User: The target is a dual specificity protein phosphatase family protein from a Chloroflexota bacterium, possibly just one domain of it: MARKSAYPPHPRRITLEYNLITEHIYLGTNQCCRAHFEESLLKAGVMADISLEHEHLDTPFGVDFFLWLPVVDKQPPSQQQLLVGARTIKDLVDNNIKVYVHCKRGHQRGPTLVAAYFILEGLGPRSAIKRVRDKRMIHLTRGQMKALSEFSRLVAHK

The starting design is an 83-residue minibinder: MSDKELVVMKFFKGNKGKKEIRYNLFVLDKDVNLTFVGALEISKDGKEIKFLPPDDDTYEVVPGLYRDPETGKIRIELVLVPK

Computed backbone of the complex, before any changes:
């Protein structure tokens, strides 16, 4: 069960917080990448940064690869954003490159993209979301869940 | 305009150890085509921002840049430019 009471009643300063969804996929807050890419992540071998945060462009000095797919808060990524983002994650993972995926807080837009990666790998949308939820508290909006269901149908027909 | 989206990419070996970071800017359409629209260079302190147009001088879509002086946030928006 999600711990919603810890977030809504107390506005909090966002800190660096993330979970490993797989050994290659980190999912977390936007605090990796505000002015430089976080040194502890670089030392862990994370060399790629993927942001869906619409209102800020990362300056991830230190990484080898950066992708920005800006999505307005609480909105679903477009189908083309999901495909580009999921294929990018797949390419990085297949080449043994660790990637940090984020939005602002890491509970909605970022998780939607990571779930899309699992859909591209062959999971159904509910199983893909569960794969992410097993590792990190997430709160996808109805629109985000619908986008993943649509993405699943499109990927299955390719 | 609403069916096109800005994508920003930094490719491998582009900015490691440098005083500036260089972003390649693309527009992503609904058919999943990426069109290169130029490059953005930002200094490490964030105070110098330079747009590098593509080799041809056709600008259908270029980013508009805004930097919030209090937060350091940079916003990039797609703008229409006449050819």

How does it sit?

Expert: Every structure and binding effect here is computed, and none is an experimental finding. The binder's first strand pairs with a target strand, with backbone hydrogen bonds from binder V8 to target W68 and binder K10 to target F66. Binder I21 and Y23 lie against the target loop around L57 to F61, while binder E5, L28 and V32 meet the target helix beginning at Q80.

User: I'll call the best design so far the parent. Edits are always in the binder, and the residues they touch are the target's. The first round is D3S and K19L, in loops that graze Q80 and F61 respectively. Does the binder become less sticky?

Expert: Yes, it is predicted to be less sticky, so the parent stays. No reliable pose emerges, which such faint contacts don't explain.

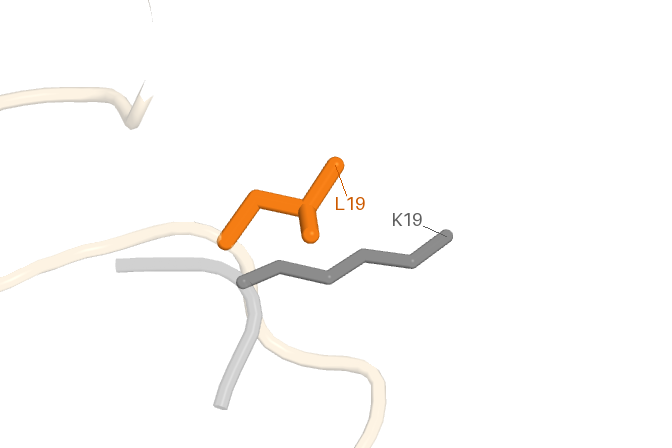
K19L, with no target residue near enough to draw; close-ups show old side chains gray, new ones orange and target residues blue. The close-ups each come from a single predicted structure, whose polar contacts are dashed; the text goes by what most predictions agree on, which may be fewer bonds.

User: I only have budget for variants that improve binding. Do L6Y, K30R and I42S qualify? L6 brushes target W68 and P70, K30 brushes Q80, and I42 brushes L57 and F61.

Expert: They don't; predicted binding goes down, and the placement becomes uncertain. Serine at 42 may weaken the binder's own hydrophobic packing, but the edits can't be separated.

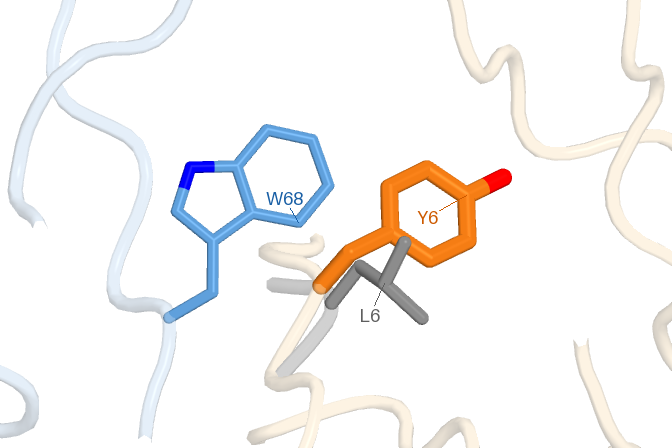
L6Y beside target W68.

User: Rate V8A, K73A and I74N: helps, hurts, or neutral? V8 pairs with and rests on target W68, K73 touches H56 near the like-charged R34, and I74 contacts L57.

Expert: The set hurts in the prediction. A8 keeps its hold on W68, A73 loses contact, and N74 only skims H54, while binder I42 now meets L57. Lost hydrophobic bulk may outweigh any relief of charge repulsion.

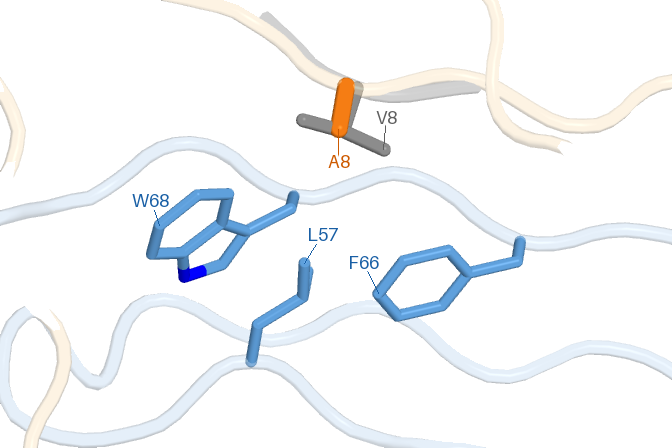
V8A with target L57, F66 and W68.

User: Predict the consequence of V8M, L28D and K30T for target engagement. V8 sits on target W68, L28 lies against Q80, Q81 and V84, and K30 grazes Q80.

Expert: Probably much weaker engagement, with no dependable pose. A charged aspartate against the nonpolar V84 is a plausible cause, though not an isolated one.

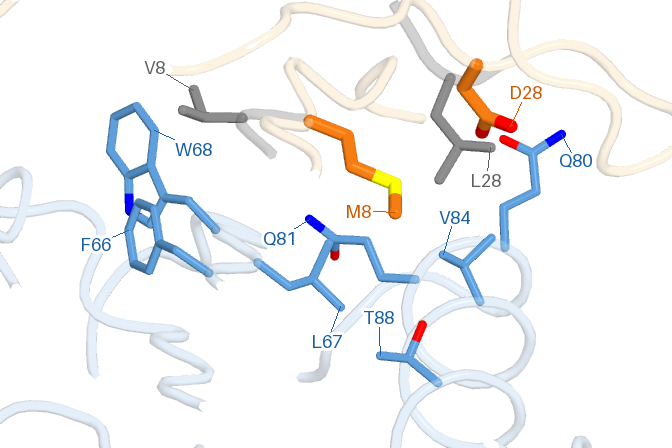
V8M and L28D with target F66 to W68, Q80, Q81, V84 and T88.

User: Next come M9Q, K19V and I42M. M9 rests on target L67, K19 skims F61, and I42 skims L57 and F61. Is the binder less sticky?

Expert: Yes, far less by prediction, and it finds no clear position. Glutamine's polar amide may be a poorer neighbor for L67 than methionine is.

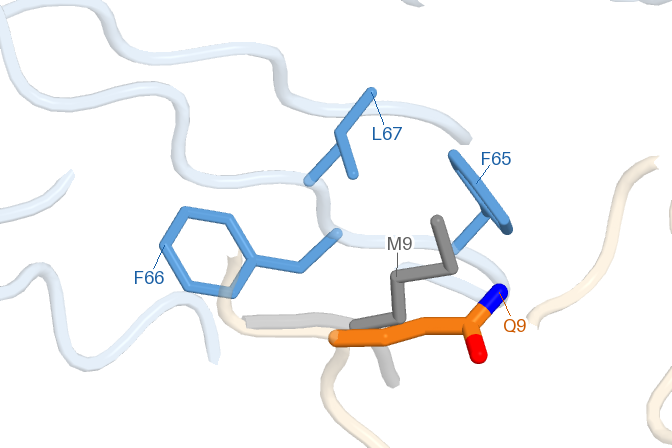
M9Q with target F65, F66 and L67.

User: Do K30F and R75K earn a place in the budget? K30 lightly touches target Q80, and R75 lightly touches H54 and E55.

Expert: They don't; predicted binding falls sharply and the docking becomes unreliable. These marginal contacts don't account for so large a loss.

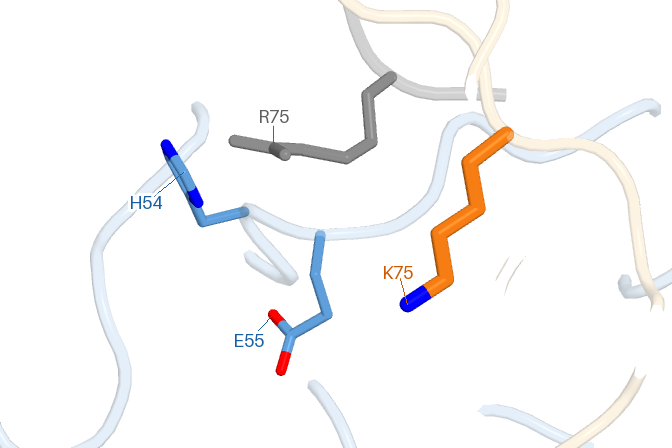
R75K, laid onto the parent's pose, near target H54 and E55.

User: Rate D3G, K16Y and V32Y. D3 grazes target Q80, K16 has no lasting contact, and V32 sits against Q80 and L83.

Expert: They are predicted to hurt, leaving no trustworthy pose. Tyrosine may be too large for valine's place against the helix, though the other edits could contribute.

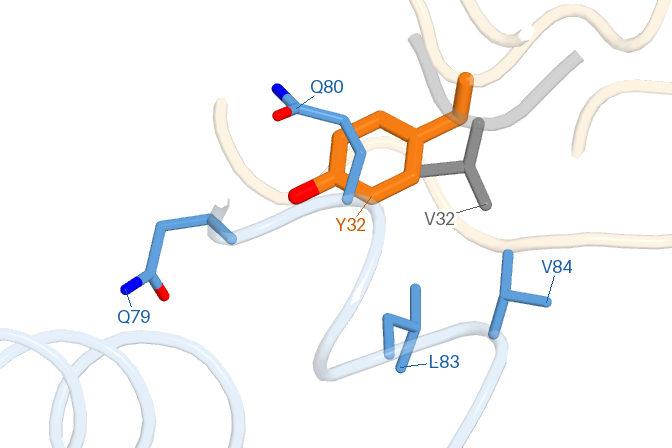
V32Y with target Q79, Q80, L83 and V84.

User: What do K10M, F11D and I42V do to engagement? K10 pairs with and lies on target F66, F11 contacts F65, and I42 brushes L57 and F61.

Expert: Probably stronger engagement, and this becomes the parent. M10 keeps its F66 contacts and adds P60, while D11 and V42 make no steady contact. Binder L6 settles on W68, and binder I21 loses P60. Uncharged methionine may suit this nonpolar patch better than lysine, but all three edits go forward together.

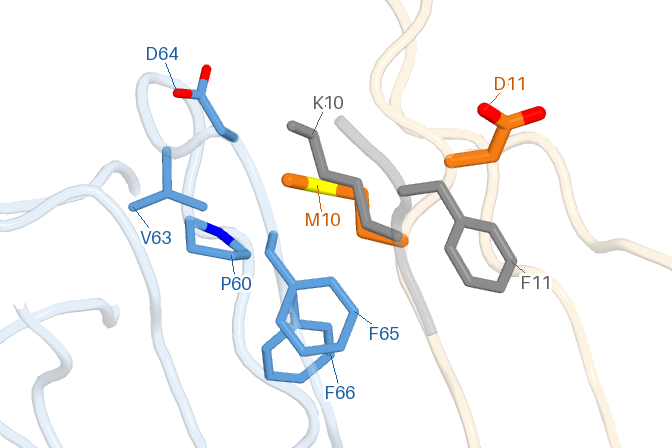
K10M and F11D with target P60 and V63 to F66.

User: Consider K18W, Y23T and K44L. K18 grazes target F61 and K44 leans on it. Y23 contacts L57 and F66 and hydrogen-bonds to the D58 backbone. Less sticky?

Expert: Yes, the prediction is far less sticky, without a convincing pose. Threonine is probably too short to replace both tyrosine's ring packing and its hydrogen bond, though it isn't tested alone.

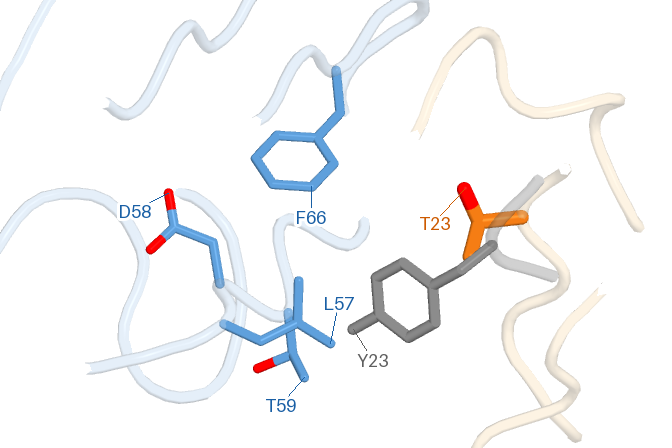
Y23T, laid onto the parent's pose, with target L57, D58, T59 and F66.

User: Do L28V and V32L qualify as an improvement? L28 covers target Q80, Q81 and V84, and V32 meets Q80 and L83.

Expert: They don't; computed binding drops steeply, and no firm pose remains. Both stay hydrophobic, which suggests that shape matters along this helix.

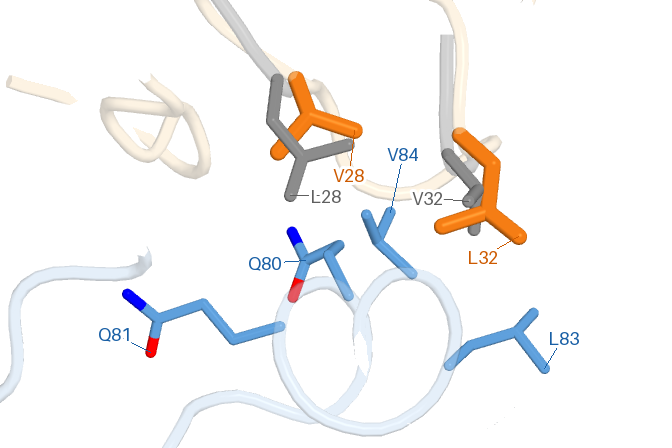
V32L and L28V with target Q80, Q81, L83 and V84.

User: Rate D11K with L28V. D11 has no steady partner, and L28 sits on target Q80, Q81 and V84.

Expert: The pair is predicted to hurt badly, again with no settled pose. L28V is shared with the previous round, hinting that valine is too short there, although the charge reversal at 11 could also matter.

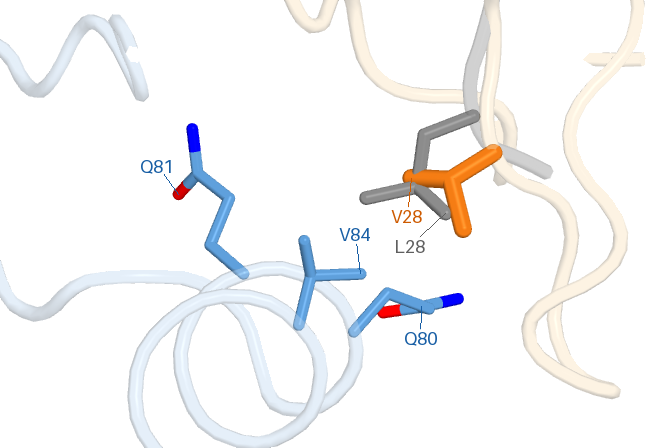
L28V with target Q80, Q81 and V84.

User: Predict the effect of F12N and N24S. F12 rests against target D64, and N24 makes no lasting contact.

Expert: Engagement is probably stronger, and both edits join the parent. N12 makes a backbone hydrogen bond with D64, apparently extending the strand pairing, while S24 stays off the target. A polar residue may suit this spot beside an aspartate, but the credit can't be divided.

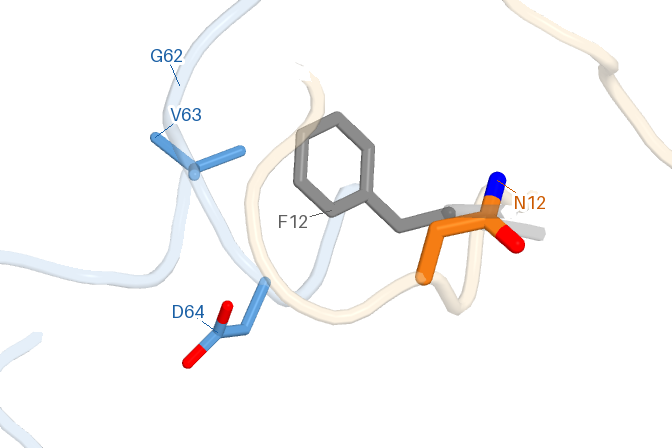
F12N with target G62, V63 and D64.

User: Now N12E and F36Y. N12 has that backbone bond to target D64, and F36 has no steady contact. Is the binder less sticky?

Expert: No, it is predicted to be about equally sticky, so the parent stays. E12 keeps the bond and also leans on D64 despite their like charges, and Y36 makes no contact. A backbone bond can plausibly accommodate different side chains.

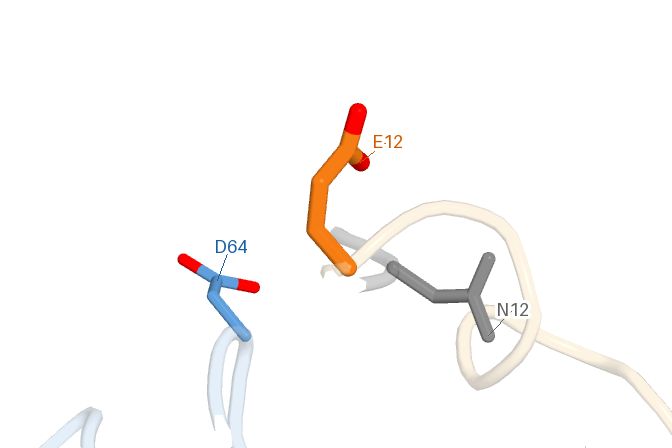
N12E beside target D64.

User: Are S43T, K50P and L52F worth my budget? S43 skims target F61, and the other two have no steady partner.

Expert: They aren't; predicted binding is flat. T43 still skims F61, and P50 and F52 stay clear of the target, so the interface probably changes little.

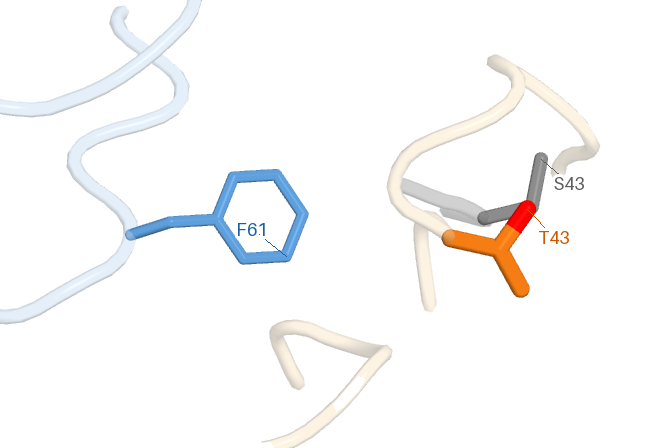
S43T near target F61.

User: Rate M10K, D11F and N12F, which restore starting residues. M10 now contacts target V63, F65 and F66, D11 grazes D64, and N12 bonds to its backbone.

Expert: They hurt, by prediction. K10 keeps F66 and hydrogen-bonds to the V63 backbone, but loses the packing on V63 and F65. F11 only grazes D64. F12 keeps the backbone bond, so that bond doesn't require asparagine. With V42 and S24 still present, positions 10 to 12 evidently matter as a group, perhaps through nonpolar packing at 10.

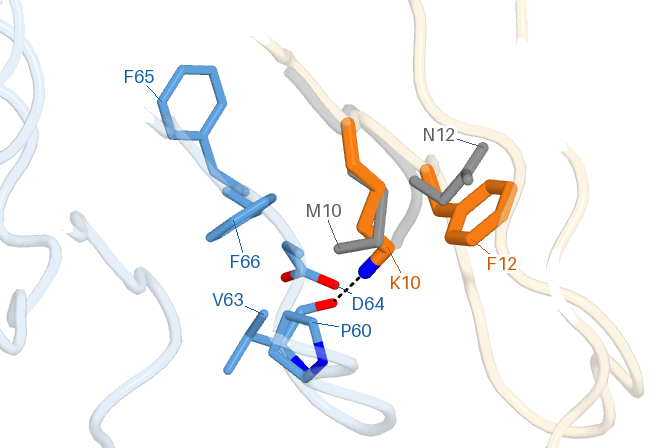
M10K and N12F with target P60 and V63 to F66.

User: How do L6F, N12K and L28N affect engagement? L6 brushes target W68 and P70, N12 bonds to D64, and L28 lies on Q80, Q81 and V84.

Expert: It is probably much weaker, with no credible pose. Aspartate, valine and asparagine at 28 all accompany large losses, so leucine's length and nonpolar character may both count, though it never changes alone.

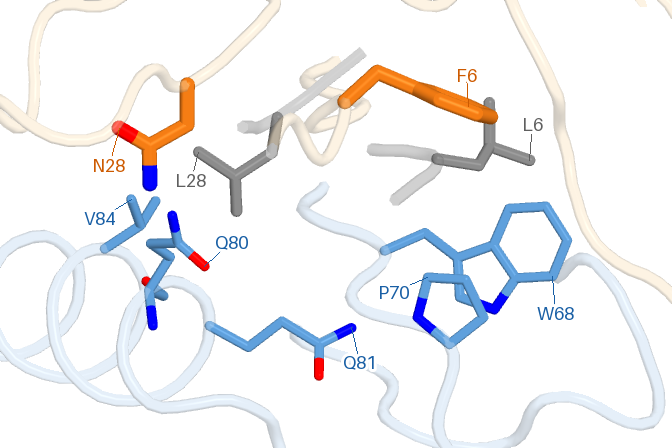
L28N and L6F with target W68, P70, Q80, Q81 and V84.

User: Take E5Y, V8L and E20Q. E5 hydrogen-bonds to target S78 and Q80 and touches Q81, V8 pairs with W68, and E20 grazes F61. Less sticky?

Expert: Yes, far less in the prediction. Y5 rests on S78 and Q81 but makes neither hydrogen bond. L8 keeps W68 and adds L57, binder I76 meets W68, and Q20 still grazes F61. The extra packing may not repay the lost polar bonds, or leucine may crowd the strand.

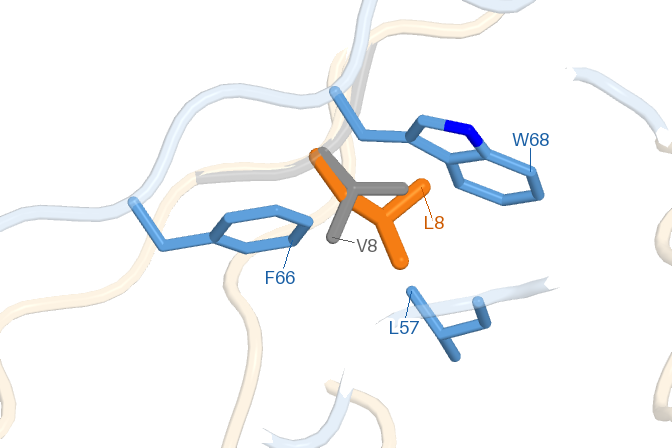
V8L with target L57, F66 and W68.

User: Do M10F, E41I and L65P qualify? M10 contacts target V63, F65 and F66, E41 has no steady partner, and binder L65 touches target D91 and N95.

Expert: They qualify; predicted binding goes up, making this the parent. F10 keeps the backbone bond to F66 and spreads across P60 and V63 to F66, and binder D11 now touches F65. I41 and P65 make no steady contact. The aromatic ring probably fills this patch more fully, though the other edits might help by stabilizing the binder.

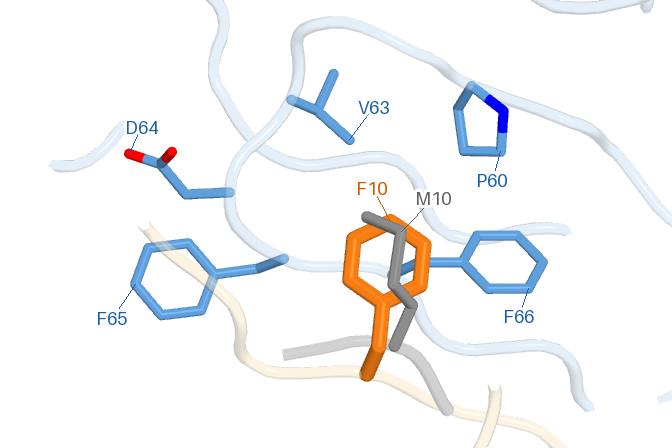
M10F with target P60 and V63 to F66.

User: Which design is best overall, and what does this target want?

Expert: That last parent, predicted to bind far better than the start, with a confidently modelled interface. It carries K10F, F11D, F12N, N24S, E41I, I42V and L65P: MSDKELVVMFDNKGNKGKKEIRYSLFVLDKDVNLTFVGALIVSKDGKEIKFLPPDDDTYEVVPGPYRDPETGKIRIELVLVPK

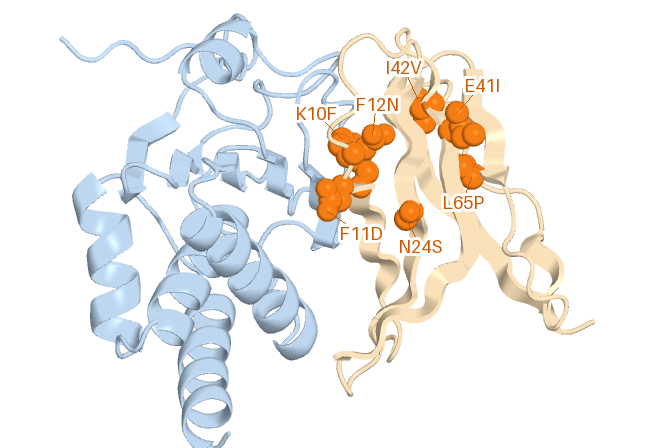
The final complex, target pale blue and binder pale orange, with side chains that differ from the start as orange spheres.

The predictions favor a binder strand paired with target W68, F66 and D64 through the backbone at positions 8, 10 and 12. Along it, they favor compact valine at 8, nonpolar V7 and M9 against target L69 and L67, and a large hydrophobic side chain at 10, with phenylalanine in the best design. Position 12 accepts polar asparagine or glutamate.

On the flanks, they favor keeping binder Y23 for its ring and its hydrogen bond to the target loop, with I21 alongside, and E5 for hydrogen bonds to target S78 and Q80. Binder L28 and V32 suit the target helix.

The predictions argue against shorter or polar residues at 28, more bulk at 32, polar replacements at 9, and losing Y23 or E5. Because the edits always come in groups, these preferences remain inferences.